# Fitting a minibinder to phosphoglycerate mutase

A threonine sits on an exposed loop of phosphoglycerate mutase, offering a hydroxyl, a methyl group and backbone atoms to a partner. Nearby lie several arginines and a tryptophan-rich surface. This enzyme, from Pseudomonadota, is the target of a 90-residue helical binder. Every structure and outcome here is a computational prediction, with no binding measured.

Target sequence: MRLYLVRHPVTLAYTDVCYGSADVPVSEDEREACLAKLLANTGLPVGLPLYSSPLSRCADFARRLAESWGVAPPQLDARLREMDFGQWEQREWARIPRSEVDAWVADLIGYRPGRGENVLEMAHRVLSFRDEIAAQGRDACVVCHAGTIRLLLAAQGRASVEEAALAAARSTLRIGHGELFVLPLSR

Starting binder: MSEFEKWLEENKERIKEVVEKVEKTGNPDLNFYLEFALSAIENGEEELAKEALEKVEKKLEEIEKGELDEEKLSEVVSKLFINHIAVNWG

Predicted complex (target, then binder):
Amino acid sequence: MRLYLVRHPVTLAYTDVCYGSADVPVSEDEREACLAKLLANTGLPVGLPLYSSPLSRCADFARRLAESWGVAPPQLDARLREMDFGQWEQREWARIPRSEVDAWVADLIGYRPGRGENVLEMAHRVLSFRDEIAAQGRDACVVCHAGTIRLLLAAQGRASVEEAALAAARSTLRIGHGELFVLPLSR
Amino acid sequence: MSEFEKWLEENKERIKEVVEKVEKTGNPDLNFYLEFALSAIENGEEELAKEALEKVEKKLEEIEKGELDEEKLSEVVSKLFINHIAVNWG
């Protein structure tokens, strides 16, 4: 079976600011432009079961996709949310103290930026969702975030959540807004 | 075969040598930078991979000459990481 992973459209948030789990909006124009490009992508089967992060940048986009396919609204799942960056959220990336960045570099999967989540905790919830969907044995489409997609892809071929978390934390993979990734899952 | 795939084939012994040298240093910041470069290679990020590999090689030369500024390397790694997070995890 396969998961079809899509990152939400570009948001109205300032690009130099950390938002993480904060609920930032996408303009109607950007959402609809992103949707048109996704609907034209022949790599995405029409009418798949649809799951989404509950954050509005994902959920609003996923609802529009479901409407365009003529299927039921997306199932919202909190395990698909972006990483909670705690007190880093709404700060400029450039203003985050170097000592906090160094602490994260020294403990990639255990450090909690802004006293939020760490990568290992996020990996556990994201991969719990993956395992639940894999047990259903049917293809699905998932609208979520860069961190979520990164973890799902990094877990490919790895049995350990810890190894997947570490691989995700080190991954330089570019994940574009509205970009489609196809993840094969074993049954 | 892509131009990047040709570059990788042409440079595989160079890359292997860099990996071995970094391992011998035992330097955690340099190892982090190398892992960043290897991830860029794995993900087909051609410009990032080439730039990162060159920077690791320059730091290896500085170590061999006894000239490495460890605080500067630590600062570079911190900036590299936070920029990576901002682009790829937010």

The binder's second helix meets that threonine, T172, while its fourth helix lies along the target's W93, V101, W104 and V105. Each candidate makes swaps in the binder and is compared with the working design, the best so far.

## Candidate 1: F81M/N88Y

F81 rests on the target's W104, V105 and L108, and N88 on its R150. Predicted binding is weaker, so the starting design stays. Y88 reaches the target's T172–R174 stretch, but M81 trades L108 for V101, and the binder's H84 loses a hydrogen bond to target S171. Either swap could be responsible.

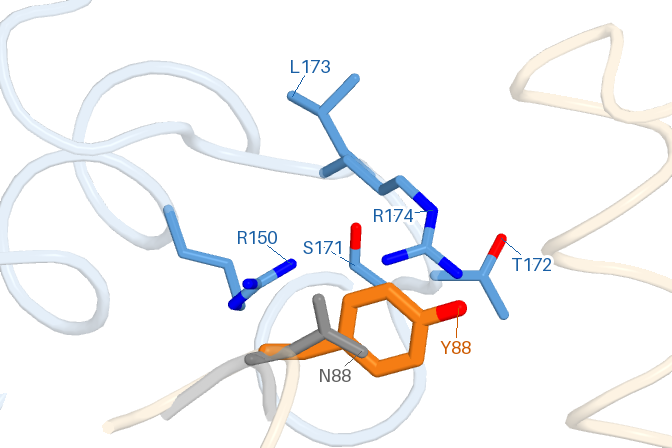
N88Y, with the old side chain in gray, the new in orange, and target R150 and S171–R174 in blue. Throughout, dashed lines are the polar contacts of just the one model drawn; the description keeps to bonds found in a majority of the models.

## Candidate 2: D29F/V87K

Neither D29 nor V87 has a steady partner on the target. Predicted binding comes out stronger, and this becomes the working design. F29 lies against target D102 and V105, while K87 makes no lasting contact. Replacing an acid near D102 with a ring that covers V105 is a plausible benefit, though the swaps are not tested separately.

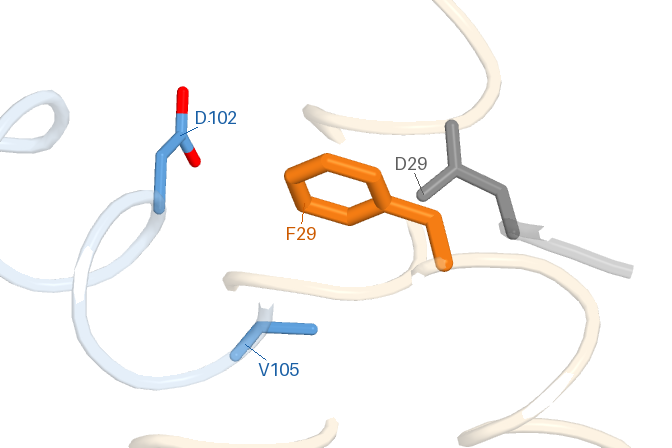
D29F beside target D102 and V105.

## Candidate 3: E35Q

E35 packs against target R170 and forms a salt bridge with it. Predicted binding is essentially unchanged, and the swap is not kept. Q35 retains the packing, suggesting that the charge pair adds little.

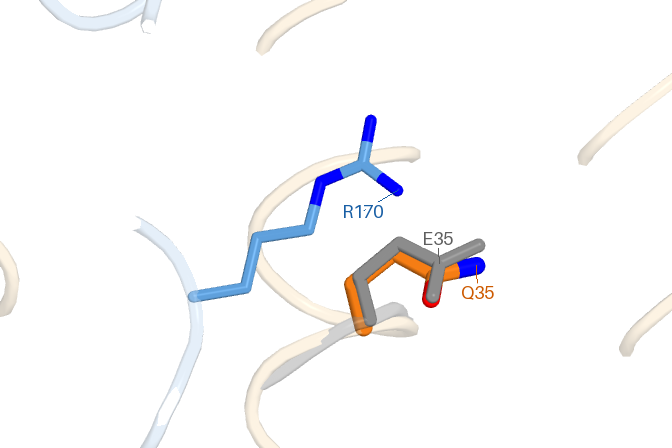
E35Q with target R170.

## Candidate 4: E45Q

In the working design, the loop residue E45 only grazes target T172. The swap gives stronger predicted binding and is carried forward. Q45 packs on T172 and hydrogen-bonds to both its side chain and backbone. An amide can donate hydrogen bonds as well as accept them, which probably suits this neutral partner better than a carboxylate does.

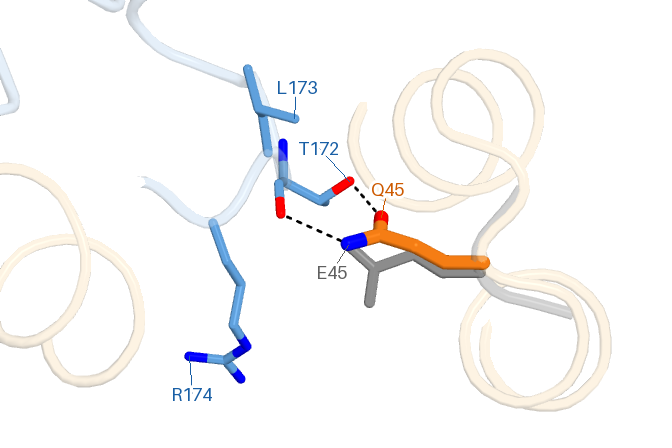
E45Q near target T172, L173 and R174.

## Candidate 5: F32N/F81M

Both phenylalanines touch target V105 and L108; F32 also meets R170, and F81 meets W104. Predicted binding is far weaker, and both swaps are dropped. N32 hydrogen-bonds to R170 and the V105 backbone, but M81 holds only V105. The new polar bonds apparently cannot replace two rings covering a greasy patch.

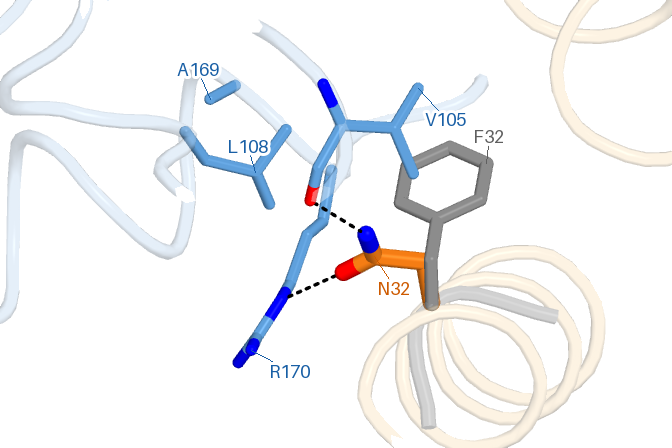
F32N among target V105, L108, A169 and R170.

## Candidate 6: E35Q

This swap returns with Q45 in place, and E35 still paired with target R170. Predicted binding holds level, so the working design stands. Q35 stays against R170, and the binder's E42 picks up a salt bridge to it, perhaps compensating.

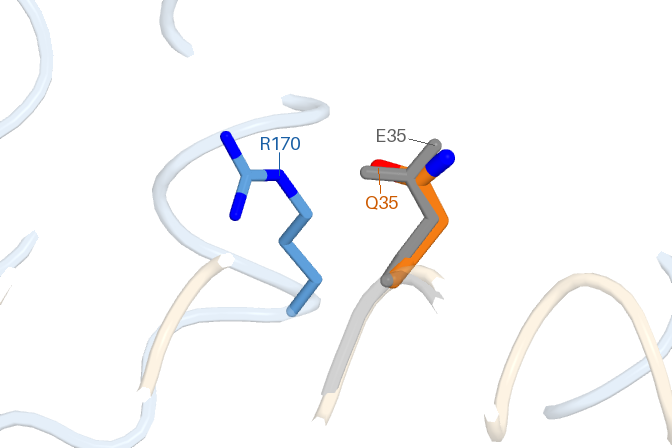
E35Q next to target R170.

## Candidate 7: F29V/H84N/N88D

F29 covers target D102 and V105, H84 contacts S171 and T172, and N88 contacts R150. There is no clear change in predicted binding, and nothing is kept. V29 loses touch with the target, while N84 hydrogen-bonds to its R174 and D88 forms salt bridges with its R7 and R150. Gains and losses may cancel.

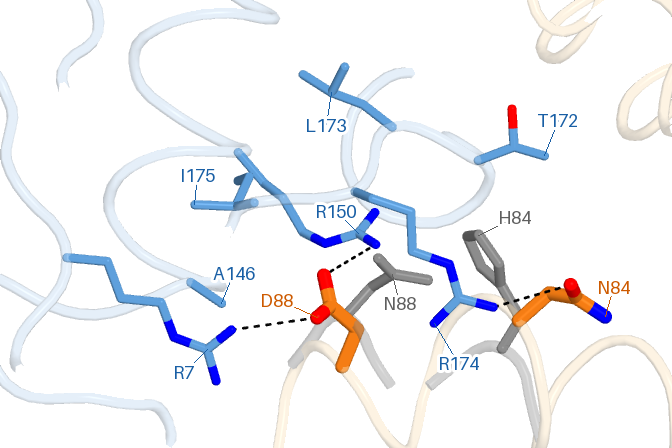
N88D and H84N with target residues including R7, R150, T172 and R174.

## Candidate 8: F81S/I85V

F81 lies on target W104, V105 and L108, and the binder's I85 on target F85, W93 and W104. This pair makes predicted binding much weaker and is discarded. S81 scarcely reaches the target, and V85 leaves the aromatic cluster for R170. Shrinking both side chains likely leaves this hydrophobic face poorly filled.

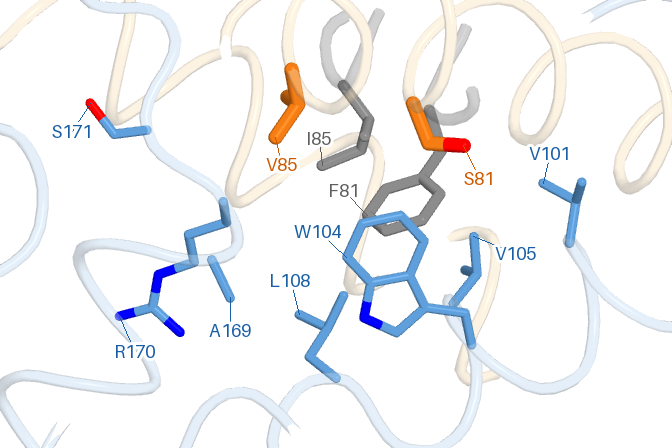
I85V and F81S with target V101, W104, V105, L108 and A169–S171.

## Candidate 9: E35Q/N43H/G90Q

E35 pairs with target R170, N43 contacts T172 and L173, and the terminal G90 brushes R7, E82 and W93. Predicted binding is stronger, and all three swaps enter the working design.

Q35 hydrogen-bonds to R170, and H43 keeps only the L173 contact. Q90 packs on target Y19 and W93, and its side chain hydrogen-bonds to the backbone of V17, Y19 and G20. Its own backbone bonds to target R7, H8 and E82. This network is the likeliest source of the gain, although no candidate isolates it.

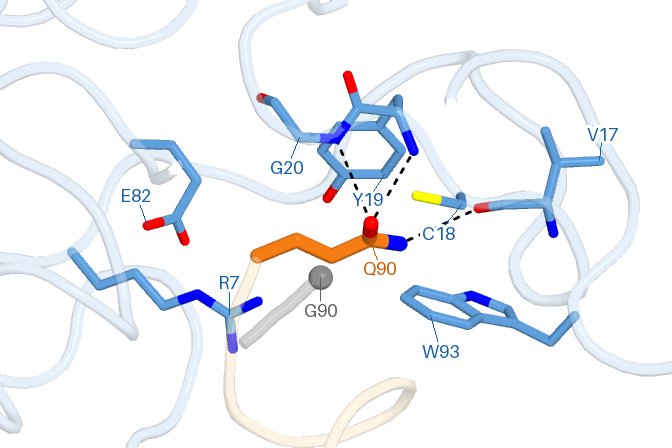
G90Q amid target R7, V17–G20, E82 and W93.

## Candidate 10: K58I/I85V

K58 has no steady target contact, while I85 sits against target F85, W93 and W104. Predicted binding stays about the same, and neither swap is adopted. I58 remains out of contact, and V85 keeps the same aromatic partners. Valine seems tolerable here, which points to F81S as the likelier problem in candidate 8.

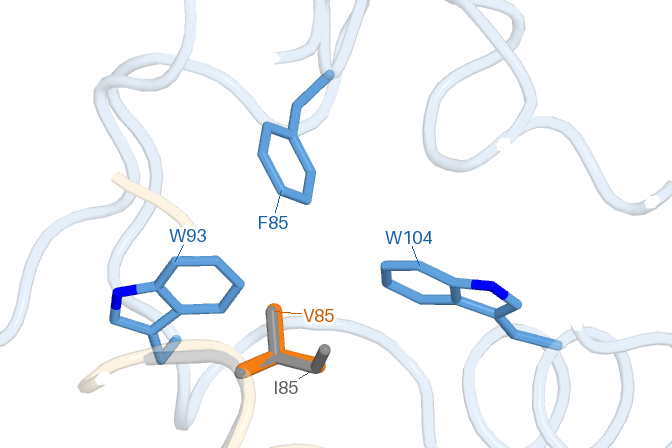
I85V against target F85, W93 and W104.

## Candidate 11: E75M/V77A/Q90E

E75 leans on target R98, V77 skims V105, and Q90 holds its hydrogen-bond network. The result is weaker predicted binding, so the working design remains. M75 and A77 make little or no contact, and E90 loses the bonds to target H8 and V17. A carboxylate cannot donate to a backbone carbonyl as an amide can, which may explain part of the decline.

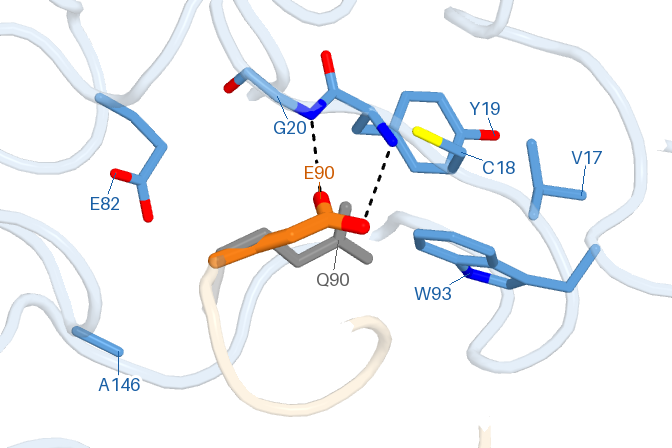
Q90E with target V17–G20, E82, W93 and A146.

## Candidate 12: S39A

S39 packs on target S171 and T172, hydrogen-bonding to both the backbone and side chain of T172. Predicted binding weakens, and serine stays. A39 hardly touches the loop. Because alanine differs only in lacking the hydroxyl, that group probably anchors the helix here.

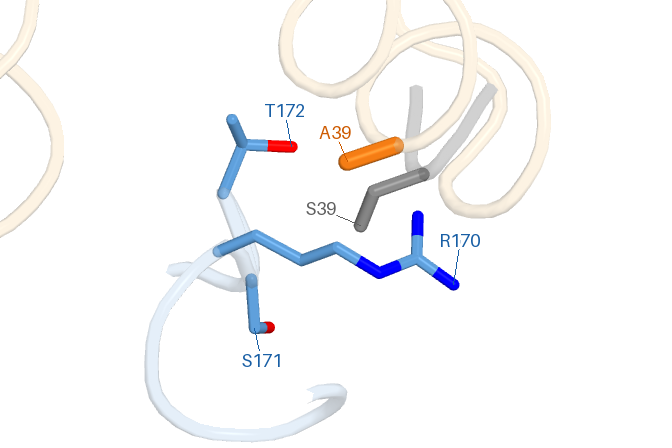
S39A beside target R170, S171 and T172.

## Candidate 13: S39I

The same serine, hydrogen-bonded to target T172, becomes a larger, branched residue. Predicted binding is far weaker, and the swap is set aside. I39 touches T172 without hydrogen-bonding, and the binder's F32 loses target V105, L108 and R170. The added bulk likely displaces the helix, compounding the missing hydroxyl.

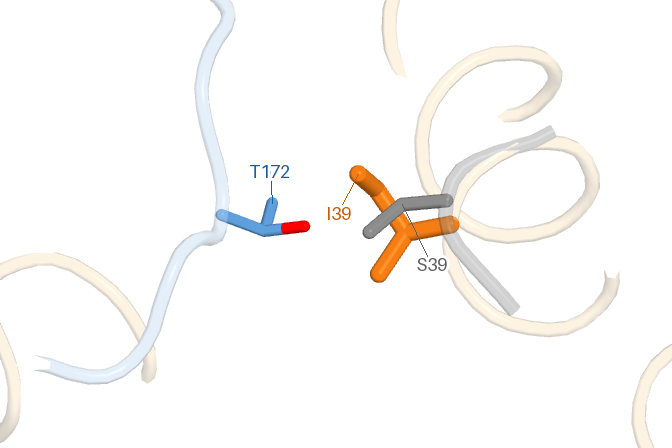
S39I at target T172, with the old binder laid onto the new pose.

## Candidate 14: E47K/I82L

E47 has no regular target partner, and I82 packs on target W88, W93 and V101. Little changes in predicted binding, so the working design is retained. K47 is also out of contact, and L82 keeps W93 and V101 while losing W88. The exact branching seems to matter little.

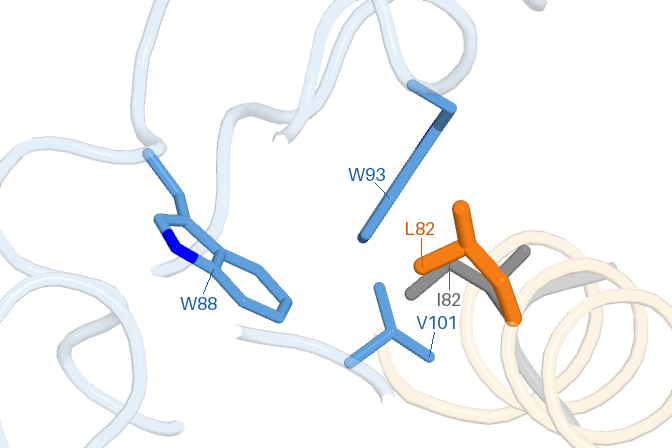
I82L with target W88, W93 and V101.

## Candidate 15: N88E

N88 hydrogen-bonds through its backbone to target R150. Predicted binding is comparable, and the swap is not taken up. E88 keeps that bond, adds salt bridges to target R150 and R174, and hydrogen-bonds to the I175 backbone. These contacts do not explain the flat result.

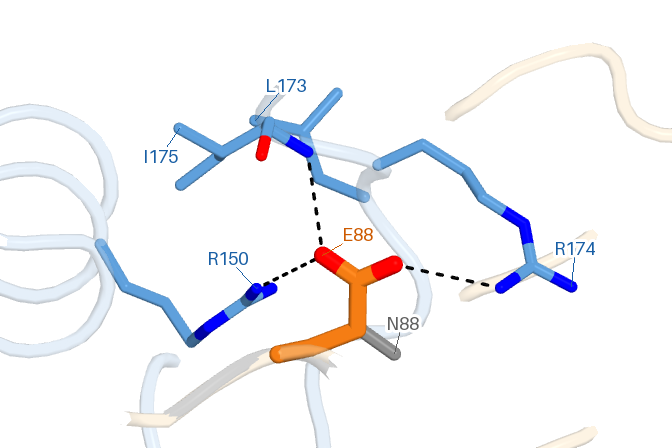
N88E among target R150 and L173–I175.

## Candidate 16: S74A/I82L/I85V

S74 hydrogen-bonds to target R98, while I82 and I85 pack into the target's aromatic cluster. Once more predicted binding is about level, and the working design stands. A74 gives up the hydrogen bond, but L82 and V85 keep their packing partners, which may be what matters most.

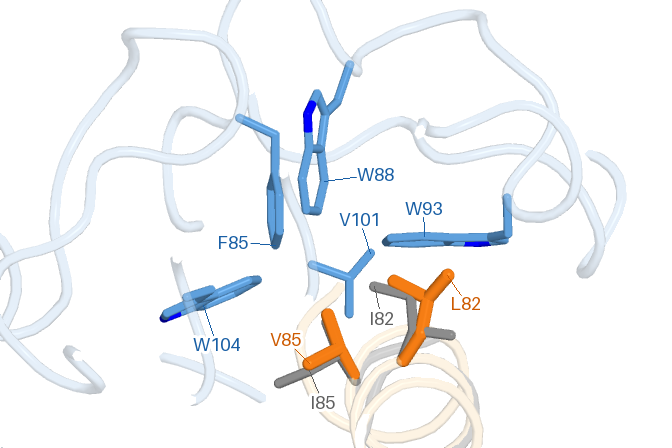
I85V and I82L against target F85, W88, W93, V101 and W104.

## What this target wants

The best design is candidate 9, carrying D29F/E35Q/N43H/E45Q/V87K/G90Q. Its predicted binding is far stronger than the starting binder's, and its interface is modelled with confidence.

Final binder: MSEFEKWLEENKERIKEVVEKVEKTGNPFLNFYLQFALSAIEHGQEELAKEALEKVEKKLEEIEKGELDEEKLSEVVSKLFINHIAKNWQ

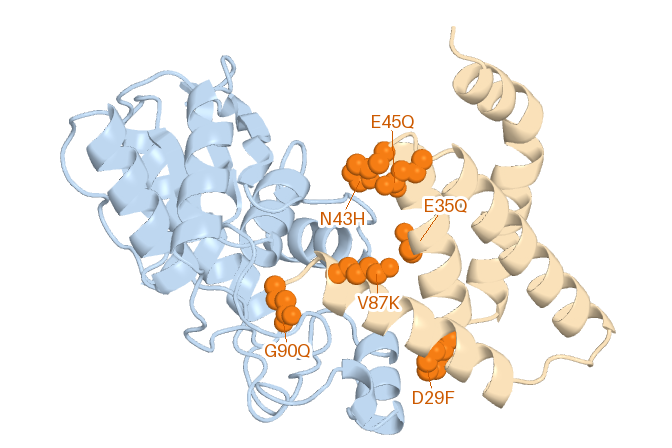
The final complex, with the target in pale blue, the binder in pale orange and side chains that differ from the start as orange spheres.

The predictions favor aromatic cover over target W104, V105 and L108, supplied by the binder's F32 and F81, with F29 alongside. Every candidate replacing F81 has weaker predicted binding, though each includes another swap. Binder positions 82 and 85 tolerate similar aliphatic side chains. The binder's W89 fills a pocket lined by target M83, V119, M122 and L151, but is never varied.

At target T172, the predictions favor a small hydroxyl at binder position 39 and an amide at 45, both supported by single swaps. Glutamine also appears to suit position 90, facing the target's V17–G20 backbone.

They argue against alanine or a bulky hydrophobe at 39, and against stripping the rings from the hydrophobic patch. Salt bridges from positions 35 and 88 to the target's arginines look attractive but bring no clear predicted gain.